Designing a minibinder against bacterial ribosomal protein L17

This site on L17, a protein of the bacterial 50S ribosomal subunit, mixes a few nonpolar side chains with many charged ones, both acidic and basic, on a mostly helical surface. A binder has to cover the nonpolar groups while leaving the charges with either a partner or access to water.

Target sequence: MRHRNTKAILNRPADQRKALVRNLLTNLFEHGTIKTTEAKAKAAAREAEKLITRIKGREEAHNAIRDLKQVIFTEKASKNALAYADKSTKTSGFTRVTKLGFRAGDNSLLVQVELIQD

Starting binder, 85 residues with three helices: PSKKEVVREIILDILFLIENFREGVIELREALAENGKENKELLAEFKEFRKKYKKKFDKMIKDNKKKLSKKQIKKLEKLFKKVEQ

All structures and binding effects described here are computed estimates, and none has been tested by experiment. In the starting model, the binder's first helix supplies most of the interface, with its Phe16 lying against the target's Ile65, Lys69, Glu75, Ser78 and Lys79. Edits are always to the binder, and each round starts from, and is compared with, the best design so far.

1. The first round puts tyrosine in place of Arg8 and leucine in place of Glu27, both on the first helix. Arg8 forms a salt bridge with target Asp86, while Glu27 only grazes target Met1. The variant ranks worse and is dropped. Tyr8 rests against target Ala83 and hydrogen-bonds to Asp86, but the binder shifts, and its Leu28, Ala31 and Leu42 leave target His3. A neutral hydrogen bond may be a poor substitute for a charge pair, though either edit could be responsible.

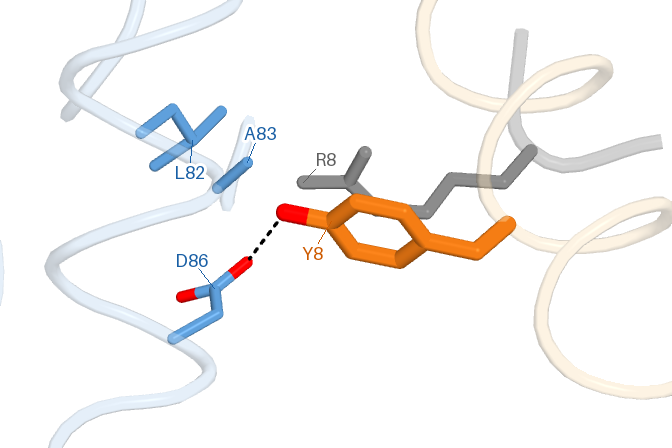
Tyrosine in place of Arg8 near target Leu82, Ala83 and Asp86, with the old side chain gray, the new one orange and target residues blue. Throughout, dashed lines are the polar contacts of just the one model drawn; the text counts only contacts that most of the models share.

2. Aspartate goes in place of Glu23, a first-helix residue that lies along target Lys69 and pairs with its charge. The edit is predicted to be tolerated, but is not kept. Asp23 holds the salt bridge without the packing, suggesting that charge matters more than length here. Elsewhere, binder Phe49 meets target Met1, and binder Leu42 loses target His3.

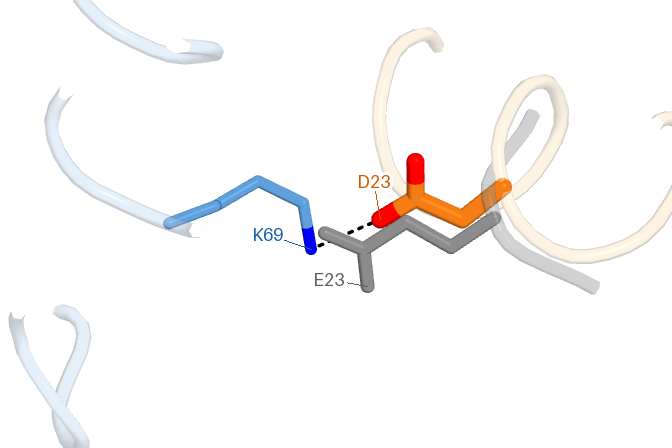
Aspartate in place of Glu23, beside target Lys69.

3. This round combines glutamate in place of Leu12 with aspartate in place of Glu45. Leu12, on the first helix, brushes target Ile65 and Leu82; Glu45, on the second, hydrogen-bonds to target His3. The result is a large predicted loss, and both edits are discarded. The binder cannot be placed reliably, so its new contacts are unknown. One plausible cause is the cost of stripping water from a carboxylate at position 12, beside nonpolar side chains.

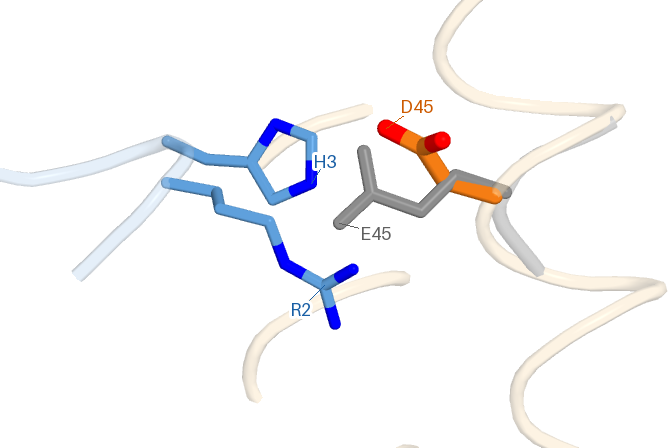
Aspartate in place of Glu45, overlaid on the earlier design's pose, with target Arg2 and His3.

4. Next come serine in place of Asp13 and glycine in place of Arg22, both on the first helix. Asp13 pairs with target Lys79 but sits near the like charge of target Glu75. Arg22 lies against target Arg66, also a like charge. The variant underperforms in silico and is set aside. Its position on the target is too uncertain for contacts to be read. Glycine removes side-chain packing and tends to destabilize helices, which could contribute.

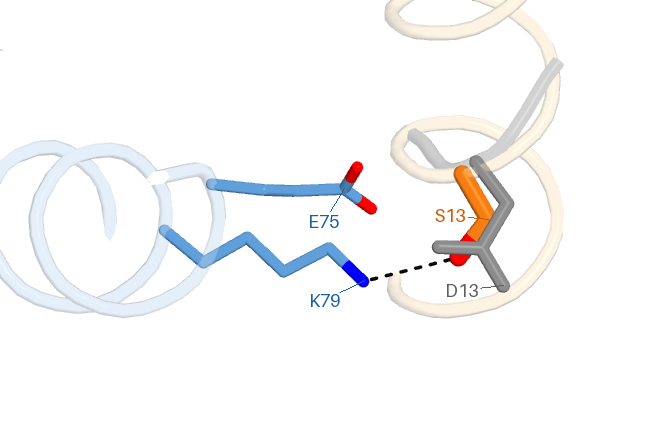
Serine in place of Asp13, with target Glu75 and Lys79.

5. On the second helix, aspartate goes in place of Phe49, which has no consistent target contact. The ranking hardly moves, and phenylalanine stays. Asp49 finds no partner either, while binder Ala31 and Leu42 lose contact with target His3. That peripheral packing therefore seems to count for little.

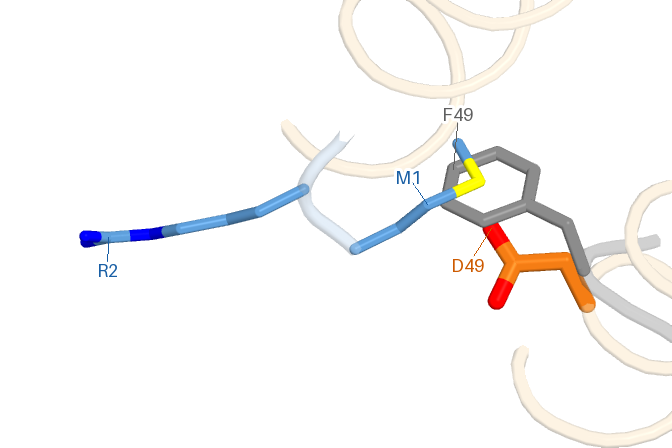
Aspartate in place of Phe49, with target Met1 and Arg2.

6. The first helix receives tryptophan in place of Leu12 and glutamine in place of Asn35. Leu12 only just reaches target Ile65 and Leu82, and Asn35 has no regular target partner. This variant ranks better and becomes the best design so far, carrying both edits forward. Trp12 settles against target Leu82 and Ala83, and binder Phe16 also reaches that leucine, although binder Glu45 loses its hydrogen bond to target His3. Since Gln35 stays off the interface, the likelier explanation is that the broad indole ring covers nonpolar surface that leucine left open.

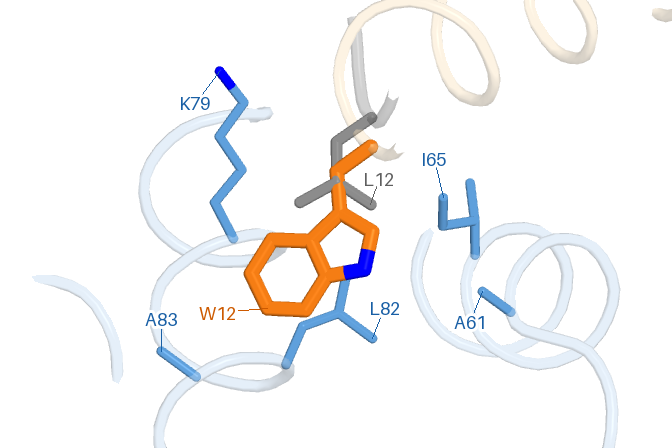
Tryptophan in place of Leu12, among target Ala61, Ile65, Lys79, Leu82 and Ala83.

7. Asparagine is tried in place of Asp13, which still bridges to target Lys79 close to target Glu75. The variant scores about level with the best design so far and is not adopted. Asn13 hydrogen-bonds to the lysine. Relief from repulsion by the glutamate may roughly offset the lost salt bridge.

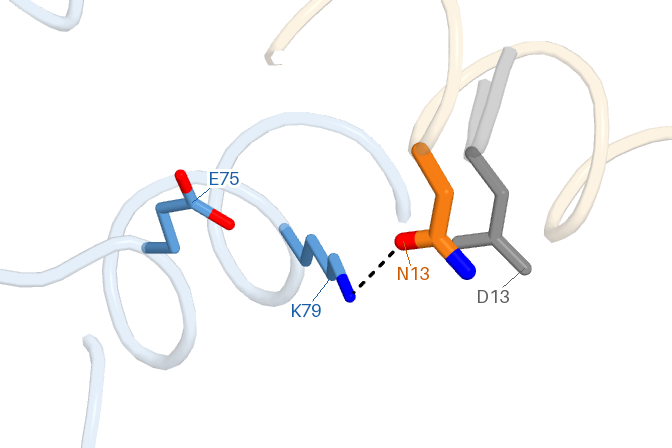
Asparagine in place of Asp13, with target Glu75 and Lys79.

8. Tyrosine in place of Trp12 is paired with lysine in place of Asp58. Trp12 covers target Leu82 and Ala83, whereas Asp58, on the second helix, makes no lasting contact. The pair ranks far worse and is rejected. Tyr12 keeps target Leu82 but loses Ala83, and binder Phe16 slips off that leucine. Binder Arg8 gains packing against target Asp86, and binder Asp13 no longer crowds target Glu75, evidently without compensating. With Lys58 outside the interface, the smaller ring is the main suspect.

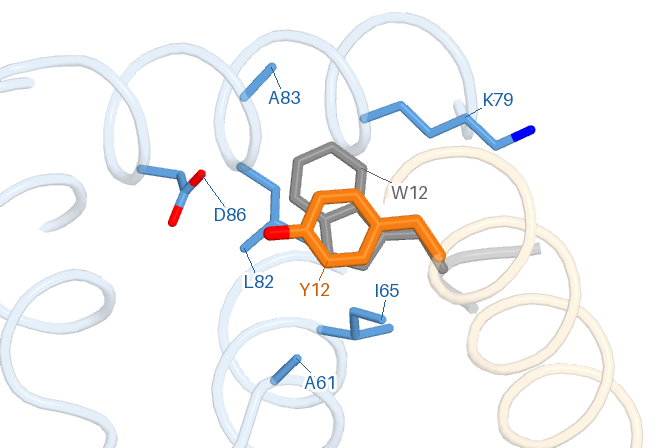
Tyrosine in place of Trp12, with target residues including Leu82, Ala83 and Asp86.

9. On the third helix, aspartate goes in place of Leu79, which rests against target His62. The edit is predicted to be damaging, so leucine remains. Asp79 scarcely reaches the histidine, probably because a short, strongly hydrated side chain offers little surface for the ring to lie against.

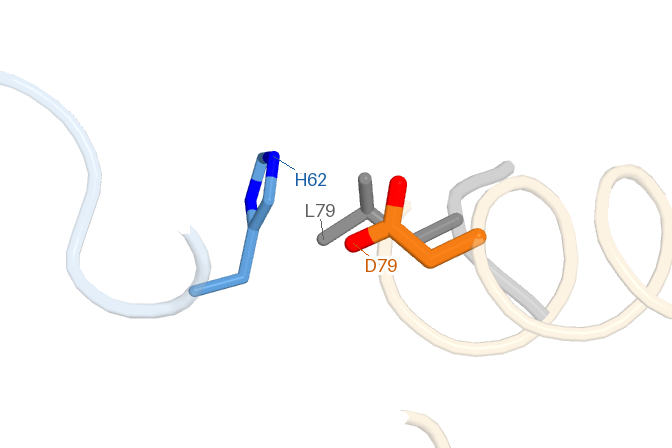
Aspartate in place of Leu79, beside target His62.

10. This round puts aspartate in place of Arg22 and tyrosine in place of Glu27. Arg22 leans on target Arg66, and Glu27 skims target Met1. The variant scores far below the best design so far and is dropped. Asp22 makes only glancing contact with the target arginine, forming no salt bridge, and Tyr27 has no stable partner. An opposite charge may be of little use on so short a side chain, although the tyrosine could share the blame.

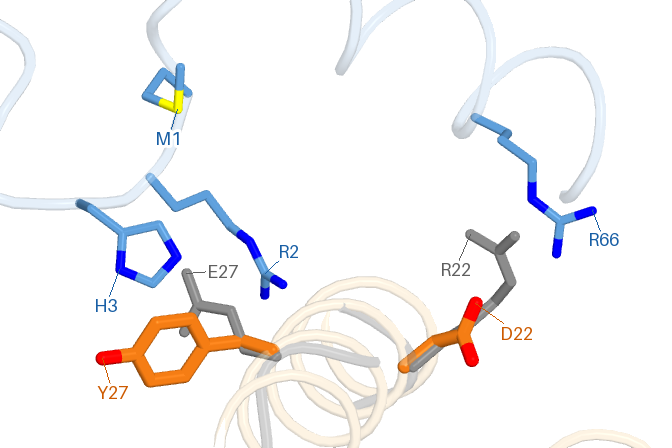
Aspartate in place of Arg22 and tyrosine in place of Glu27, with target Met1, Arg2, His3 and Arg66.

11. Serine goes in place of Asp13, this time alone, removing the carboxylate that pairs with target Lys79 near target Glu75. The result is a predicted gain, and the variant becomes the best design so far. Ser13 hydrogen-bonds to the lysine, and binder Glu9 gains packing against it, while binder Phe16 loses target Leu82. Asparagine also removed the charge, without a gain, so serine's smaller size or bonding geometry probably matters too. This points to glycine as the problem in round 4, although that design lacked Trp12.

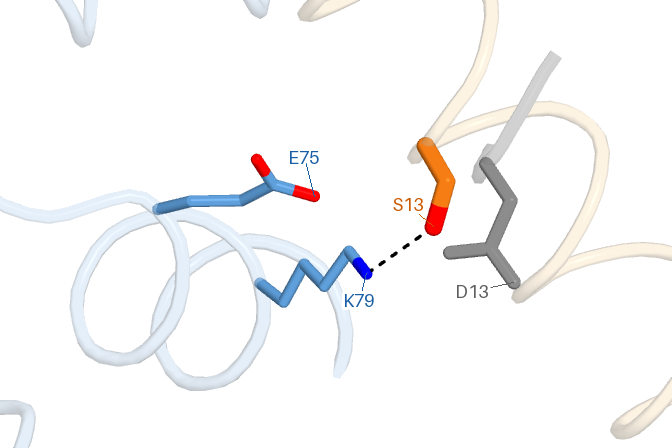
Serine in place of Asp13, near target Glu75 and Lys79.

12. Glutamate in place of Arg8 comes with leucine in place of Glu45. Arg8 pairs with target Asp86, and Glu45 now hydrogen-bonds to the backbone of target Met1. The combination underperforms in silico, and neither edit is kept. Glu8 sets a negative charge beside the target aspartate, and Leu45 makes no persistent contact. Turning attraction into repulsion is a likely cost, though the lost hydrogen bond may add to it.

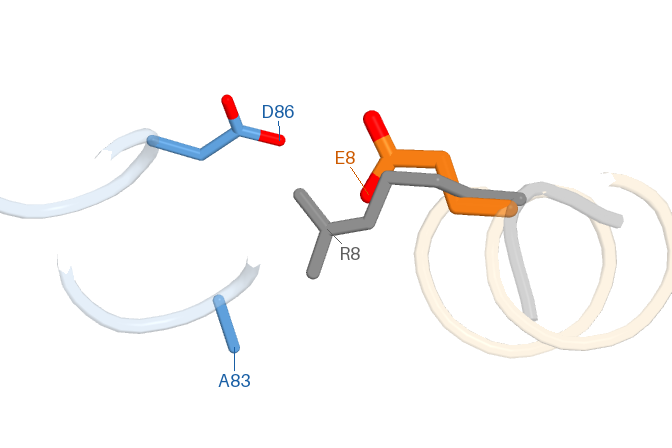
Glutamate in place of Arg8, with target Ala83 and Asp86.

13. The first helix takes tyrosine in place of Trp12 and methionine in place of Glu19. Trp12 now spans target Lys79, Leu82 and Ala83. Glu19 lies against target Ile65, Arg66 and Lys69, forming a salt bridge with the arginine. A large predicted loss follows, and the edits are discarded. Tyr12 retains only target Leu82. Met19 meets target His62, Ile65 and Arg66 but cannot pair charges, and binder Leu15 loses that histidine. Reduced ring coverage and the missing salt bridge may both contribute.

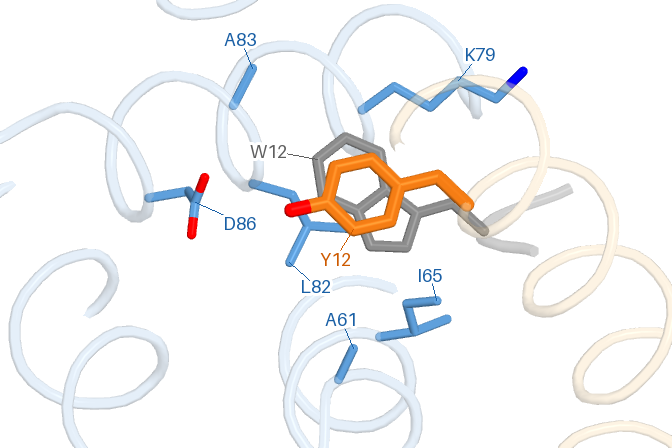
Tyrosine in place of Trp12, with target residues including Lys79, Leu82 and Ala83.

14. Here tyrosine goes in place of Arg8, the charge partner of target Asp86, and leucine in place of Arg22, the neighbor of target Arg66. The variant ranks far worse and is set aside. No dependable bound arrangement emerges, so contacts cannot explain the result. It does echo the earlier predicted losses in rounds that replace either arginine.

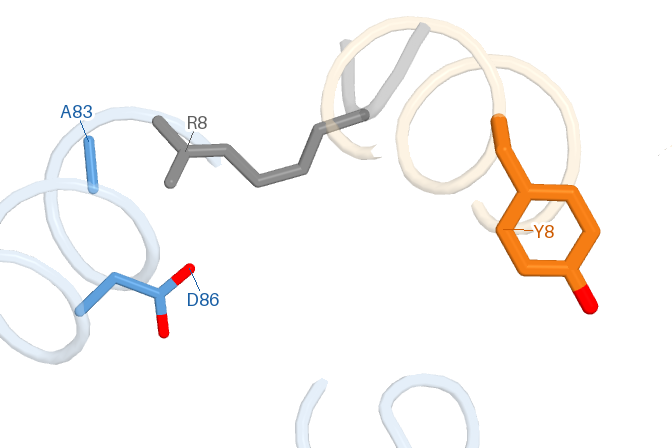
Tyrosine in place of Arg8, overlaid on the earlier design's pose, with target Ala83 and Asp86.

15. Glutamate is tried in place of Lys37, a loop residue with no regular target contact. The charge reversal is predicted to be tolerated, though it is not carried forward. Glu37 also stays clear of the target, which presumably explains why so little changes.

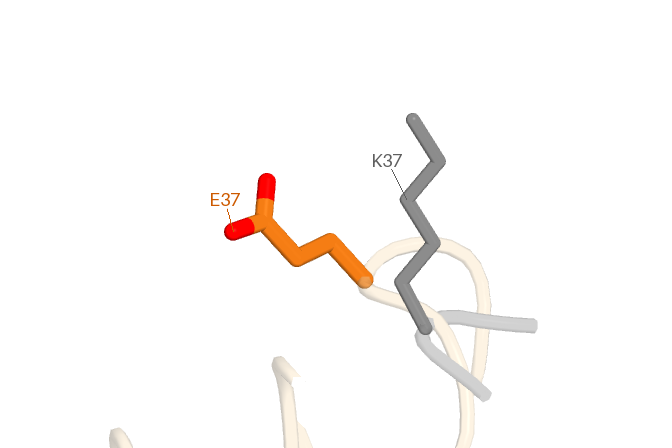
Glutamate in place of Lys37, with no target residue near enough to draw.

16. Aspartate in place of Glu19 accompanies alanine in place of Arg22. Both old residues touch target Arg66, and Glu19 pairs with its charge while also reaching target Ile65 and Lys69. The edits are predicted to be severely damaging and are dropped. Asp19 retains only the lysine, Ala22 has no sustained contact, and binder Glu23 stops packing against target Lys69. Keeping the acid is not enough in this pair, which suggests that reach matters at one or both positions.

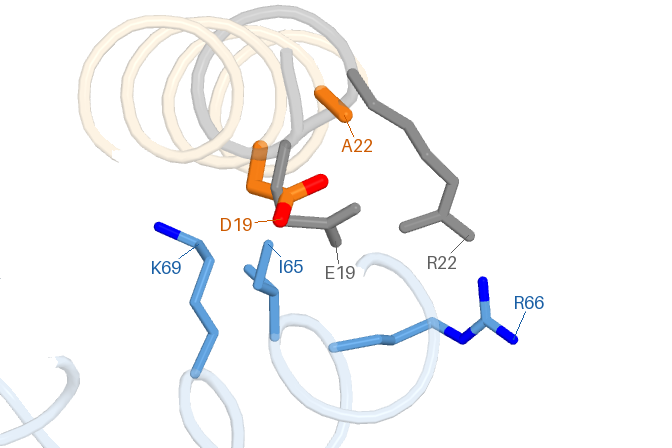
Aspartate in place of Glu19 and alanine in place of Arg22, with target Ile65, Arg66 and Lys69.

17. Threonine goes in place of Glu9, and aspartate in place of Glu45. Glu9, on the first helix, lies along target Lys79 in a salt bridge, while Glu45 hydrogen-bonds to the backbone of target Met1. The ranking is essentially unchanged, and neither edit is adopted. Thr9 merely brushes the lysine and Asp45 has no firm contact, so both original interactions appear dispensable. This also strengthens the suspicion that Glu12 drives the predicted loss in round 3.

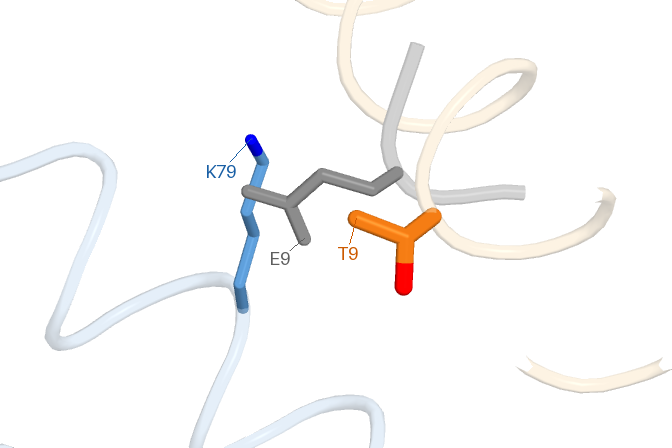
Threonine in place of Glu9, beside target Lys79.

The best design overall comes from round 11, with tryptophan in place of Leu12, serine in place of Asp13 and glutamine in place of Asn35. It ranks far better than the start, and its interface is predicted with confidence.

Final sequence: PSKKEVVREIIWSILFLIENFREGVIELREALAEQGKENKELLAEFKEFRKKYKKKFDKMIKDNKKKLSKKQIKKLEKLFKKVEQ

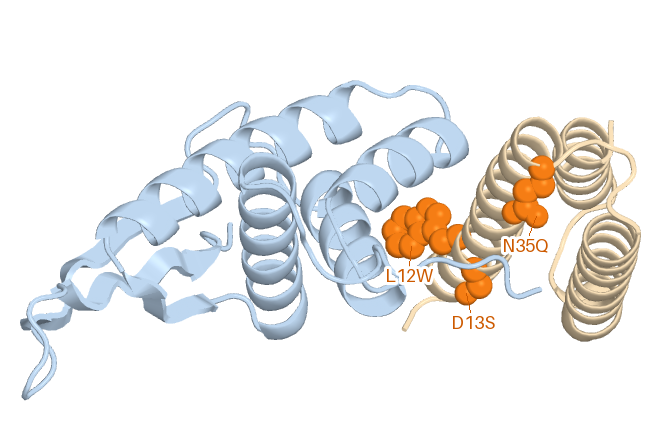
The whole final complex, with the target pale blue, the binder pale orange and the side chains that differ from the start as orange spheres.

Against this target, the predictions favor a helix with a nonpolar center and polar flanks. At the center, binder Trp12 covers target Lys79, Leu82 and Ala83, while binder Leu15 and Phe16, never edited, cover target Ile65. Designs with leucine, tyrosine or glutamate at position 12 rank worse, always with a second difference alongside. The clearest single-edit gain comes at position 13, from a small, neutral hydrogen-bonding partner for target Lys79.

On the flanks, the models favor the binder keeping Arg8 opposite target Asp86, Leu79 against target His62, and the long Glu19 and Arg22 side chains around target Arg66. The evidence for positions 8, 19 and 22 comes only from paired edits, but every variant replacing one of them ranks worse, even though Arg22 faces a like charge. Either acid serves at binder position 23, and positions 9, 37, 45 and 49 appear more forgiving. The predictions argue against acids at binder positions 8, 12 and 79, a smaller ring at 12, and shorter side chains at 19 and 22.